A binder for this site on the CBS domain-containing protein from Saprospira faced a mixed chemical problem: the surface combined nonpolar side chains, which favor burial, with charged and polar groups, which are costly to take out of water without a partner. All structures and binding changes described here were a model's predictions for each variant, and none was measured.

The target sequence was: MSNLSDFMNRPVSDIMTTKIKALIPTDSLEKVKELFENSNIHHIPVVRYKELVGIISHSDFEKAIHGARLHGEAQAEADNKALLAKYTVADLMTTKVVHIAPDAKIGVAAELLLINYFHALPIVSEEGDLVGIVSSHDVLKAVYKKAYPSEDI

The starting minibinder, of 64 residues, was: MSFNDDDDRHALRLLAAFARRQLGPDGDAIADAVDAILDRDPPESVEEAIRYFFRDLREALRRQ

In silico complex, binder last:
């Protein structure tokens, strides 16, 4: 029998992703497209050096390019190419980003993820450095793997 | 019922809410079943609700 409350009281650093693909504010939206297409991620943090300065969600990116499809498929491709070249990560990113420390409890992270409509929470050190990210989906997988470590998902 | 059972009930409701948000109709079914078991009066064992939660979660994650 698993003890869910003990899991939720552990530090979020136990479950966070530390191999983080990040953007910088001057990156083009073409790079954003490539990152979302080449991985199954839903959020990409934006950093300056190591400092967290923003976040881009897959849904916000999709909304930004959705307007280009108003004029048909061939015109939408031309509009998307122009949009991707014209705008940068800084133009699209969310800048007031809710984040938590690596020693914060998993339960606190989970409640924050439920309150917010985006699905990822940056983990930021005392120095302001991005040290991890946790998604709502990763919380579900982590609790399952903690309870049943011998099972493949 | 102990303090740990109350804390486990809270944790399980939180995870069920995540399933509802993340897993579409499968998540709705998981959360409804968890809530139904946890809302019984007198309360059922939280361990039974946990077992059903993980069984259904496993299937839903395999479909992702």
């Amino acid at each position: 029998m698993s003890n869910l409350s003990d899991f939720m009281n552990r530090p979020v650093s136990d479950i966070m992703t530390t191999k983080i693909k990040a953007l910088i504010p001057t990156d083009s939206l073409e790079k954003v497209k490539e990152l979302f297409e080449n991985s199954n991620i839903h959020h990409i943090p934006v950093v300056r050096y190591k400092e967290l300065v923003g976040i881009i969600s897959h849904s916000d990116f999709e909304k930004a390019i959705h307007g280009a499809r108003l004029h048909g498929e061939a015109q939408a491709e031309a509009d998307n190419k122009a949009l991707l070249a014209k705008y940068t990560v800084a133009d699209l990113m969310t800048t007031k980003v809710v984040h938590i420390a690596p020693d914060a409890k998993i339960g606190v992270a989970a409640e924050l993820l439920l309150i917010n409509y985006f699905h990822a929470l940056p983990i930021v050190s005392e120095e302001g450095d991005l040290v991890g990210i946790v998604s709502s989906h990763d919380v579900l997988k982590a609790v399952y793997k903690k309870a049943y470590p011998s099972e493949d998902i | 019922m102990s303090f740990n059972d109350d804390d486990d009930r809270h944790a399980l409701r939180l995870l069920a809410a995540f399933a509802r948000r993340q897993l579409g109709p499968d998540g709705d079914a998981i959360a409804d079943a968890v809530d139904a078991i946890l809302d019984r009066d007198p309360p059922e064992s939280v361990e039974e609700a946990i077992r059903y939660f993980f069984r259904d979660l496993r299937e839903a994650l395999r479909r992702q």

Helix 1 of the binder lay across target L4, S5 and M8, the region from A110 to H119, and the helix bearing L140 and V143. Binder helix 3 met that same helix, target L4 and the target's C-terminal loop. Each variant was made from, and compared with, the best design so far, termed the parent sequence.

The replacement L15->V was predicted to be destabilizing for binding. In helix 1, leucine had rested against target L4, M8 and V143, whereas the variant could not be placed reliably on the target. Valine, one carbon shorter, probably could not span this nonpolar cluster, and leucine was retained.

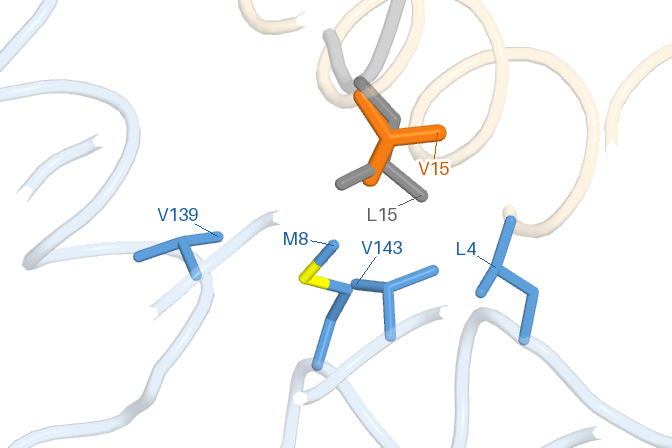
L15->V is shown near target L4, M8, V139 and V143, with the old side chain gray, the new one orange and target residues blue. Here and below, any dashes link polar atoms that lie close in one sampled model; only those that persist from model to model count as bonds in the text.

The binder bearing D7->S performed like the parent sequence in the prediction. Both side chains only grazed target S5, suggesting that the charge at this helix 1 position mattered little. The replacement was not carried forward.

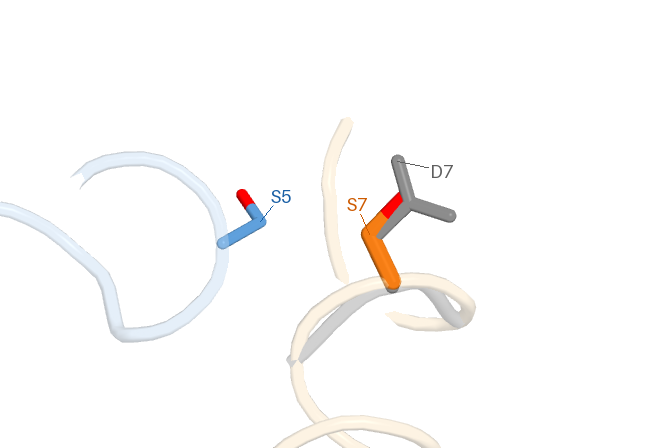
Binder D7->S is shown beside target S5.

With R58->G, the modelled hold of the binder on the target tightened. This helix 3 arginine had packed against and hydrogen-bonded to target Y144 and formed a salt bridge with E151. Glycine scarcely touched the target, but binder R62, one turn along, took over the salt bridge. That pairing may have suited the target's loop better, and the variant became the parent sequence.

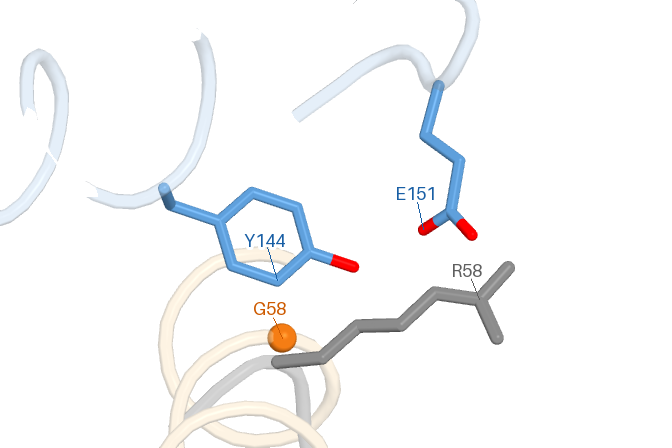
Binder R58->G is shown with target Y144 and E151.

L14->D, in helix 1 of the binder, weakened predicted binding. Leucine had lain against target A110, E111 and L114; aspartate instead put a negative charge near E111. Repulsion and lost nonpolar contact, including that of binder A11 and L15 with target M8, probably outweighed a new hydrogen bond from binder R21 to the backbone of target N116. The variant was set aside.

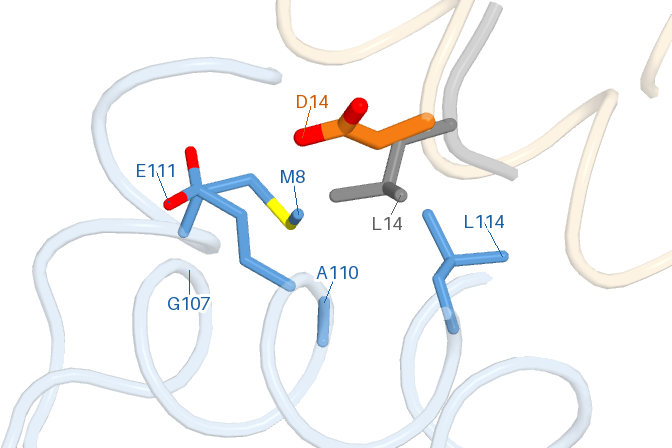
Binder L14->D is shown with target A110, E111 and L114.

When D8->E was modelled, it appeared to enhance binding greatly. In the parent sequence, this helix 1 aspartate had hydrogen-bonded only to the backbone of target S5. Glutamate bonded to the backbones of both L4 and S5 and to the S5 side chain, and also packed against L4. Its extra methylene presumably brought the carboxylate within better reach of the start of this target helix, where backbone amides commonly lack partners. Elsewhere, binder Q22 gained a hydrogen bond to target S136, binder R62 gained one to the backbone of target D152, and binder L61 reached target L140. The parent sequence now carried D8->E + R58->G.

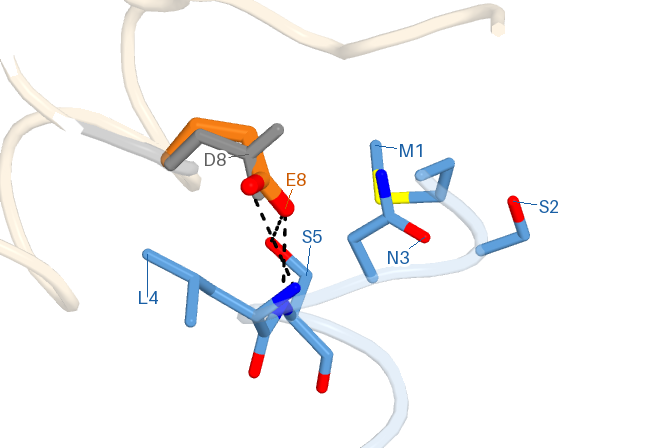
Binder D8->E is shown with target residues M1 to S5.

The reversion G58->R was predicted to be strongly destabilizing for binding. Arginine recovered its contacts with target Y144 and E151, but binder R62 lost target E151 and I153, and binder L61 lost target L140. The two arginines seemed to compete for one carboxylate, so that a residue with good contacts of its own could cost its neighbors more. Glycine was kept.

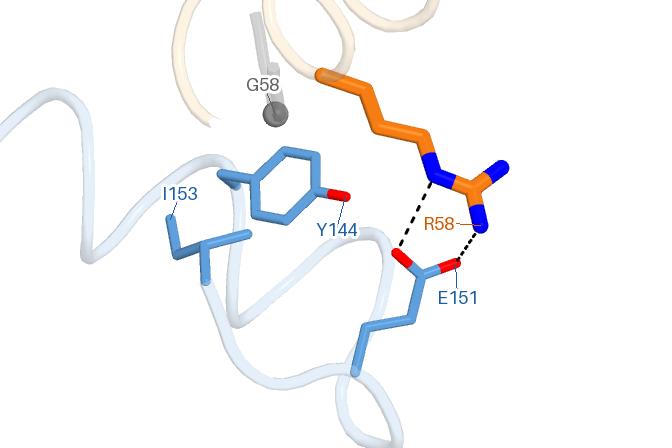
Binder G58->R is shown with target Y144, E151 and I153.

The binder bearing L61->E fell far short of the parent sequence in predicted binding. From helix 3, leucine had nestled among target H137, L140, K141, Y144 and I153; with glutamate, no dependable complex emerged. Although K141 offered an opposite charge, burying a carboxylate here was probably too costly, and the variant was dropped.

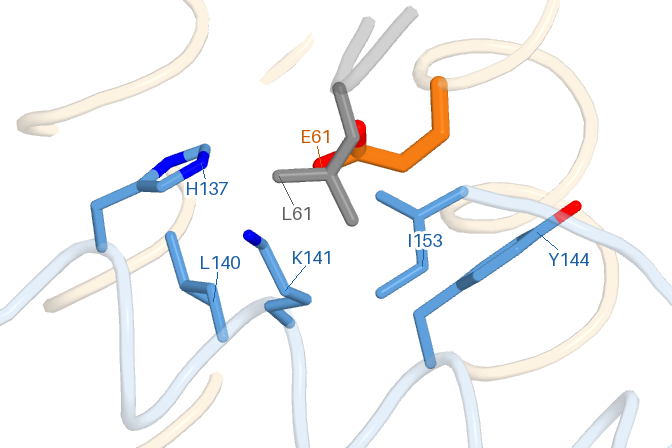
Binder L61->E is shown among target H137, L140, K141, Y144 and I153.

With L12->F, the computed hold on the target loosened sharply. Both helix 1 side chains contacted target L4, but in the variant binder I50 and F54 lost their contacts with it, and binder Q22 lost its hydrogen bond to target S136. The ring may have crowded a leucine shared by both binder helices. L12 stayed.

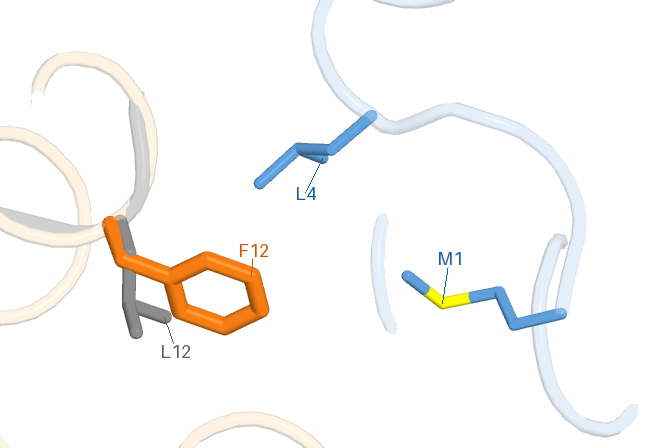
Binder L12->F is shown with target M1 and L4.

L15->W in the binder greatly weakened predicted binding. Leucine had fitted against target L4, M8 and V143, while the tryptophan variant had no trustworthy placement. The indole was probably too large for the space, so that nonpolar character alone did not suffice. The parent sequence stood.

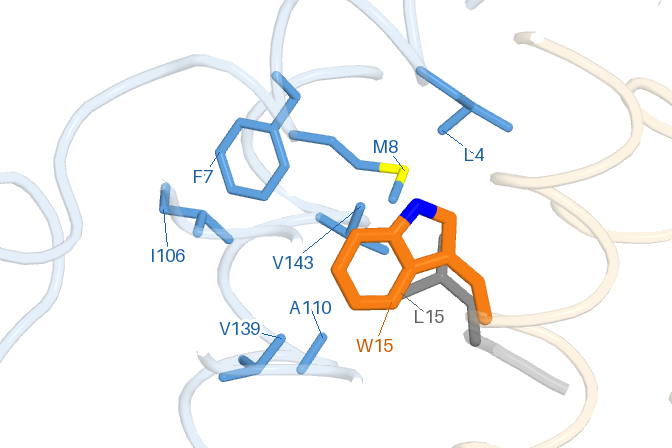
Binder L15->W is shown with target residues including L4, M8, V139 and V143.

Modelled again, now in the improved parent sequence, L15->V appeared to impair binding severely and was again discarded. Valine kept target V143 but no longer reached L4 or M8. Binder A11 and I50 also lost contact with target M8 and L4, respectively, and the hydrogen bond from binder Q22 to target S136 disappeared. With the tryptophan result, this suggested a space closely matched to leucine.

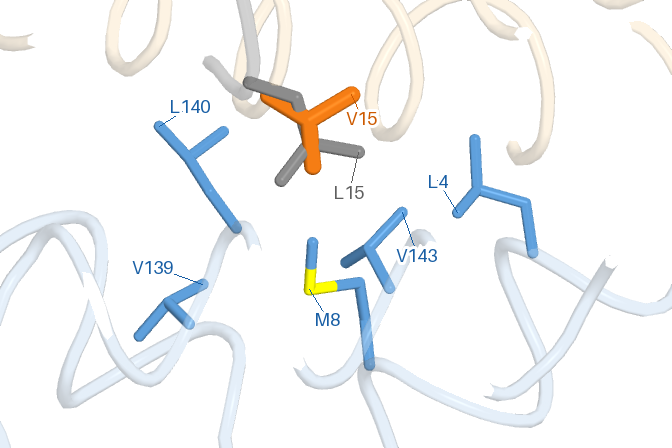
Binder L15->V is shown with target L4, M8, V139, L140 and V143.

The replacement L14->I was predicted to be stabilizing for binding. Leucine had by this stage contacted only target E111, whereas isoleucine touched both A110 and E111, although binder A17 and R21 ceased to pack against target L114. Branching nearer the backbone may have directed the same nonpolar volume more snugly toward A110. Isoleucine joined E8 and G58 in the parent sequence.

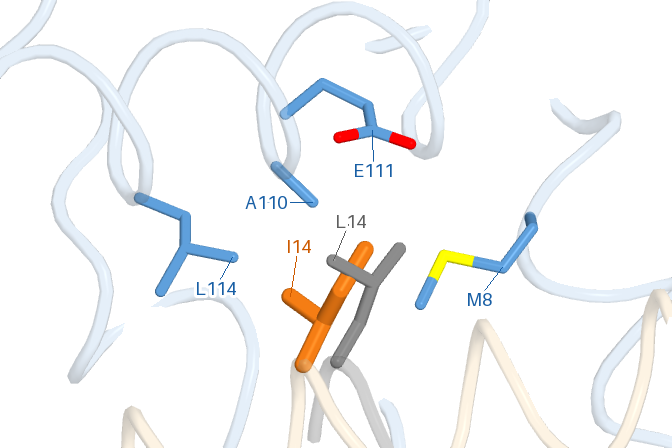
Binder L14->I is shown with target M8, A110, E111 and L114.

The binder bearing L61->W underperformed the parent sequence by a wide margin in the prediction. Tryptophan kept leucine's contacts with target H137, L140, K141 and Y144 but lost I153. Binder F54 stopped packing against target Y144 and Y148, gaining only a backbone hydrogen bond to the latter, and binder L23 left target L140. The bulky ring probably disturbed the surrounding fit, and it was not kept.

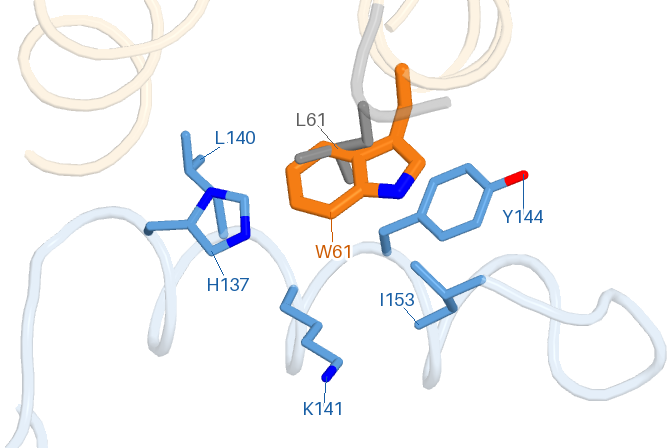
Binder L61->W is shown among target H137, L140, K141, Y144 and I153.

With I14->V, the binder's predicted hold loosened markedly. Valine touched target L114 in place of A110 and E111. Since both residues branch at the beta carbon, branching alone could not explain the advantage of isoleucine, whose additional carbon seemed necessary too. Isoleucine remained.

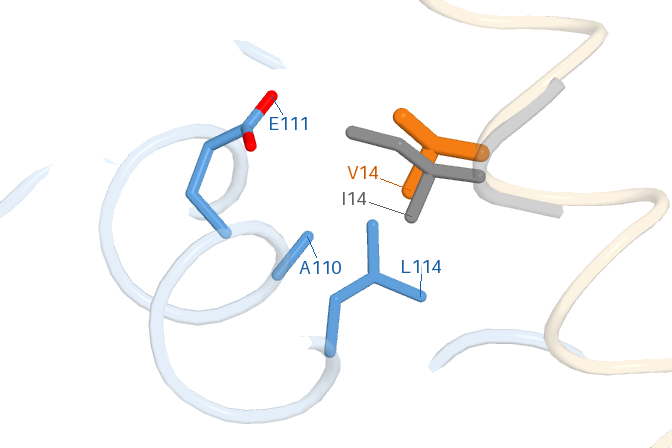
Binder I14->V is shown with target A110, E111 and L114.

A19->K, in binder helix 1, greatly weakened computed binding and was rejected. Alanine had only brushed target L140, and the lysine variant could not be positioned with confidence. So slight a contact explained little, though a long, charged side chain may have been hard to accommodate beside that leucine.

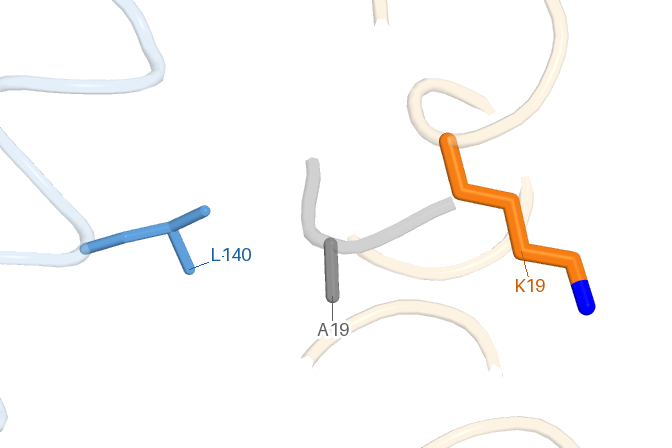
Binder A19->K is shown near target L140, with the variant laid onto the pose of the parent sequence.

When L61->Q was modelled, it appeared to impair binding heavily. Leucine's contacts with target H137, L140, K141, Y144 and I153 gave way to an uncertain arrangement of the two chains. Because glutamine is neutral, polarity, and not just charge, probably accounted for the glutamate result as well. Leucine was retained.

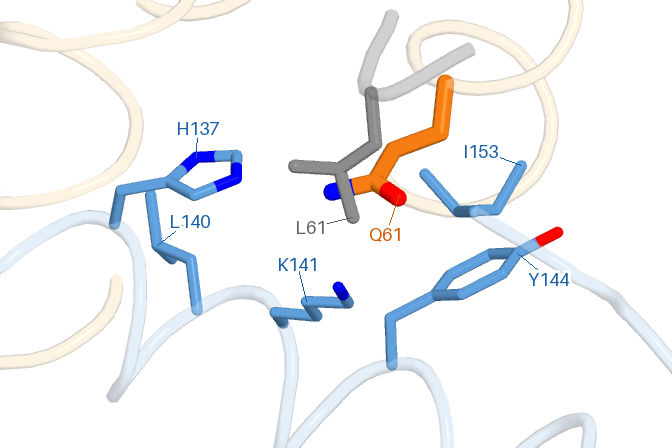
Binder L61->Q is shown among target H137, L140, K141, Y144 and I153.

The replacement E8->L was predicted to be highly destabilizing for binding. Leucine lay against target L4 and S5 but could not reproduce glutamate's hydrogen bond to the S5 backbone. Binder L12 and L15 lost target L4, while binder F3 settled against target S5 and M8. Glutamate, which was kept, seemed to provide a polar anchor that aligned helix 1.

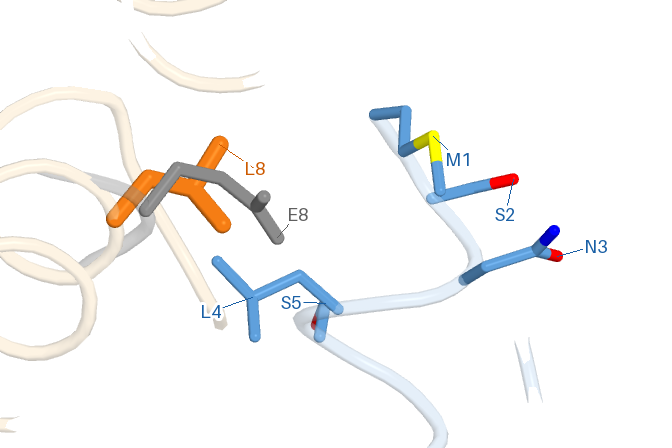
Binder E8->L is shown with target residues M1 to S5.

The binder bearing L12->P fared far worse than the parent sequence in predicted binding. Proline still touched target L4, but binder E8 lost its contacts with target L4 and S5, and binder I14 lost target E111. Lacking an amide hydrogen, proline probably distorted helix 1, and new contacts from binder F3 to target M8, G107 and E111 did not appear to compensate.

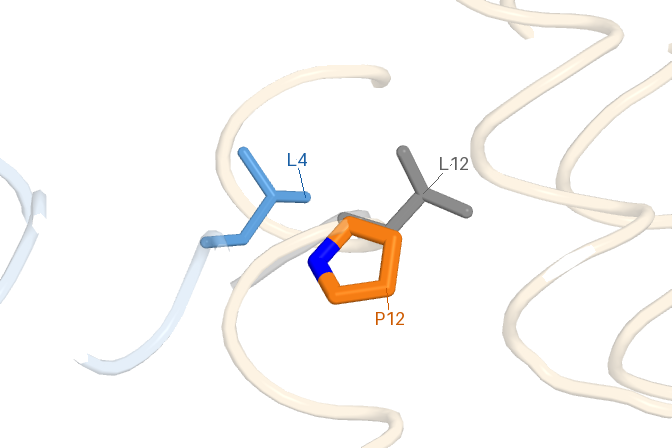
Binder L12->P is shown beside target L4.

The best design overall carried D8->E + L14->I + R58->G and was predicted to bind far better than the starting design, through a confidently modelled interface. Its sequence was: MSFNDDDERHALRILAAFARRQLGPDGDAIADAVDAILDRDPPESVEEAIRYFFRDLGEALRRQ

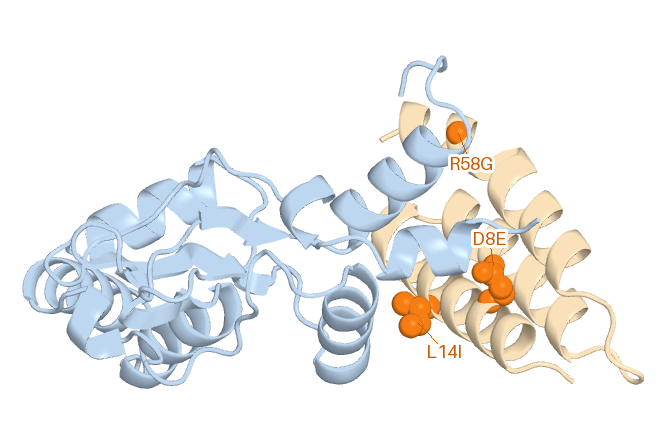
The final complex is shown with the target pale blue, the binder pale orange and the side chains that differ from the start as orange spheres.

The predictions favored a closely fitted nonpolar core: binder L15 against target L4, M8 and V143, binder L12 against target L4, binder I14 against target A110 and E111, and binder L61 among target H137, L140, K141, Y144 and I153. Binder F18 and F54 also made broad contacts but were never varied. At the edges, the preference was for glutamate at binder position 8, reaching the target backbone at S5, and for glycine over arginine at 58, apparently leaving target E151 to binder R62. The choices disfavored in the binder were polar residues or tryptophan at 61, valine or tryptophan at 15, aspartate or valine at 14, phenylalanine or proline at 12, leucine at 8 and lysine at 19.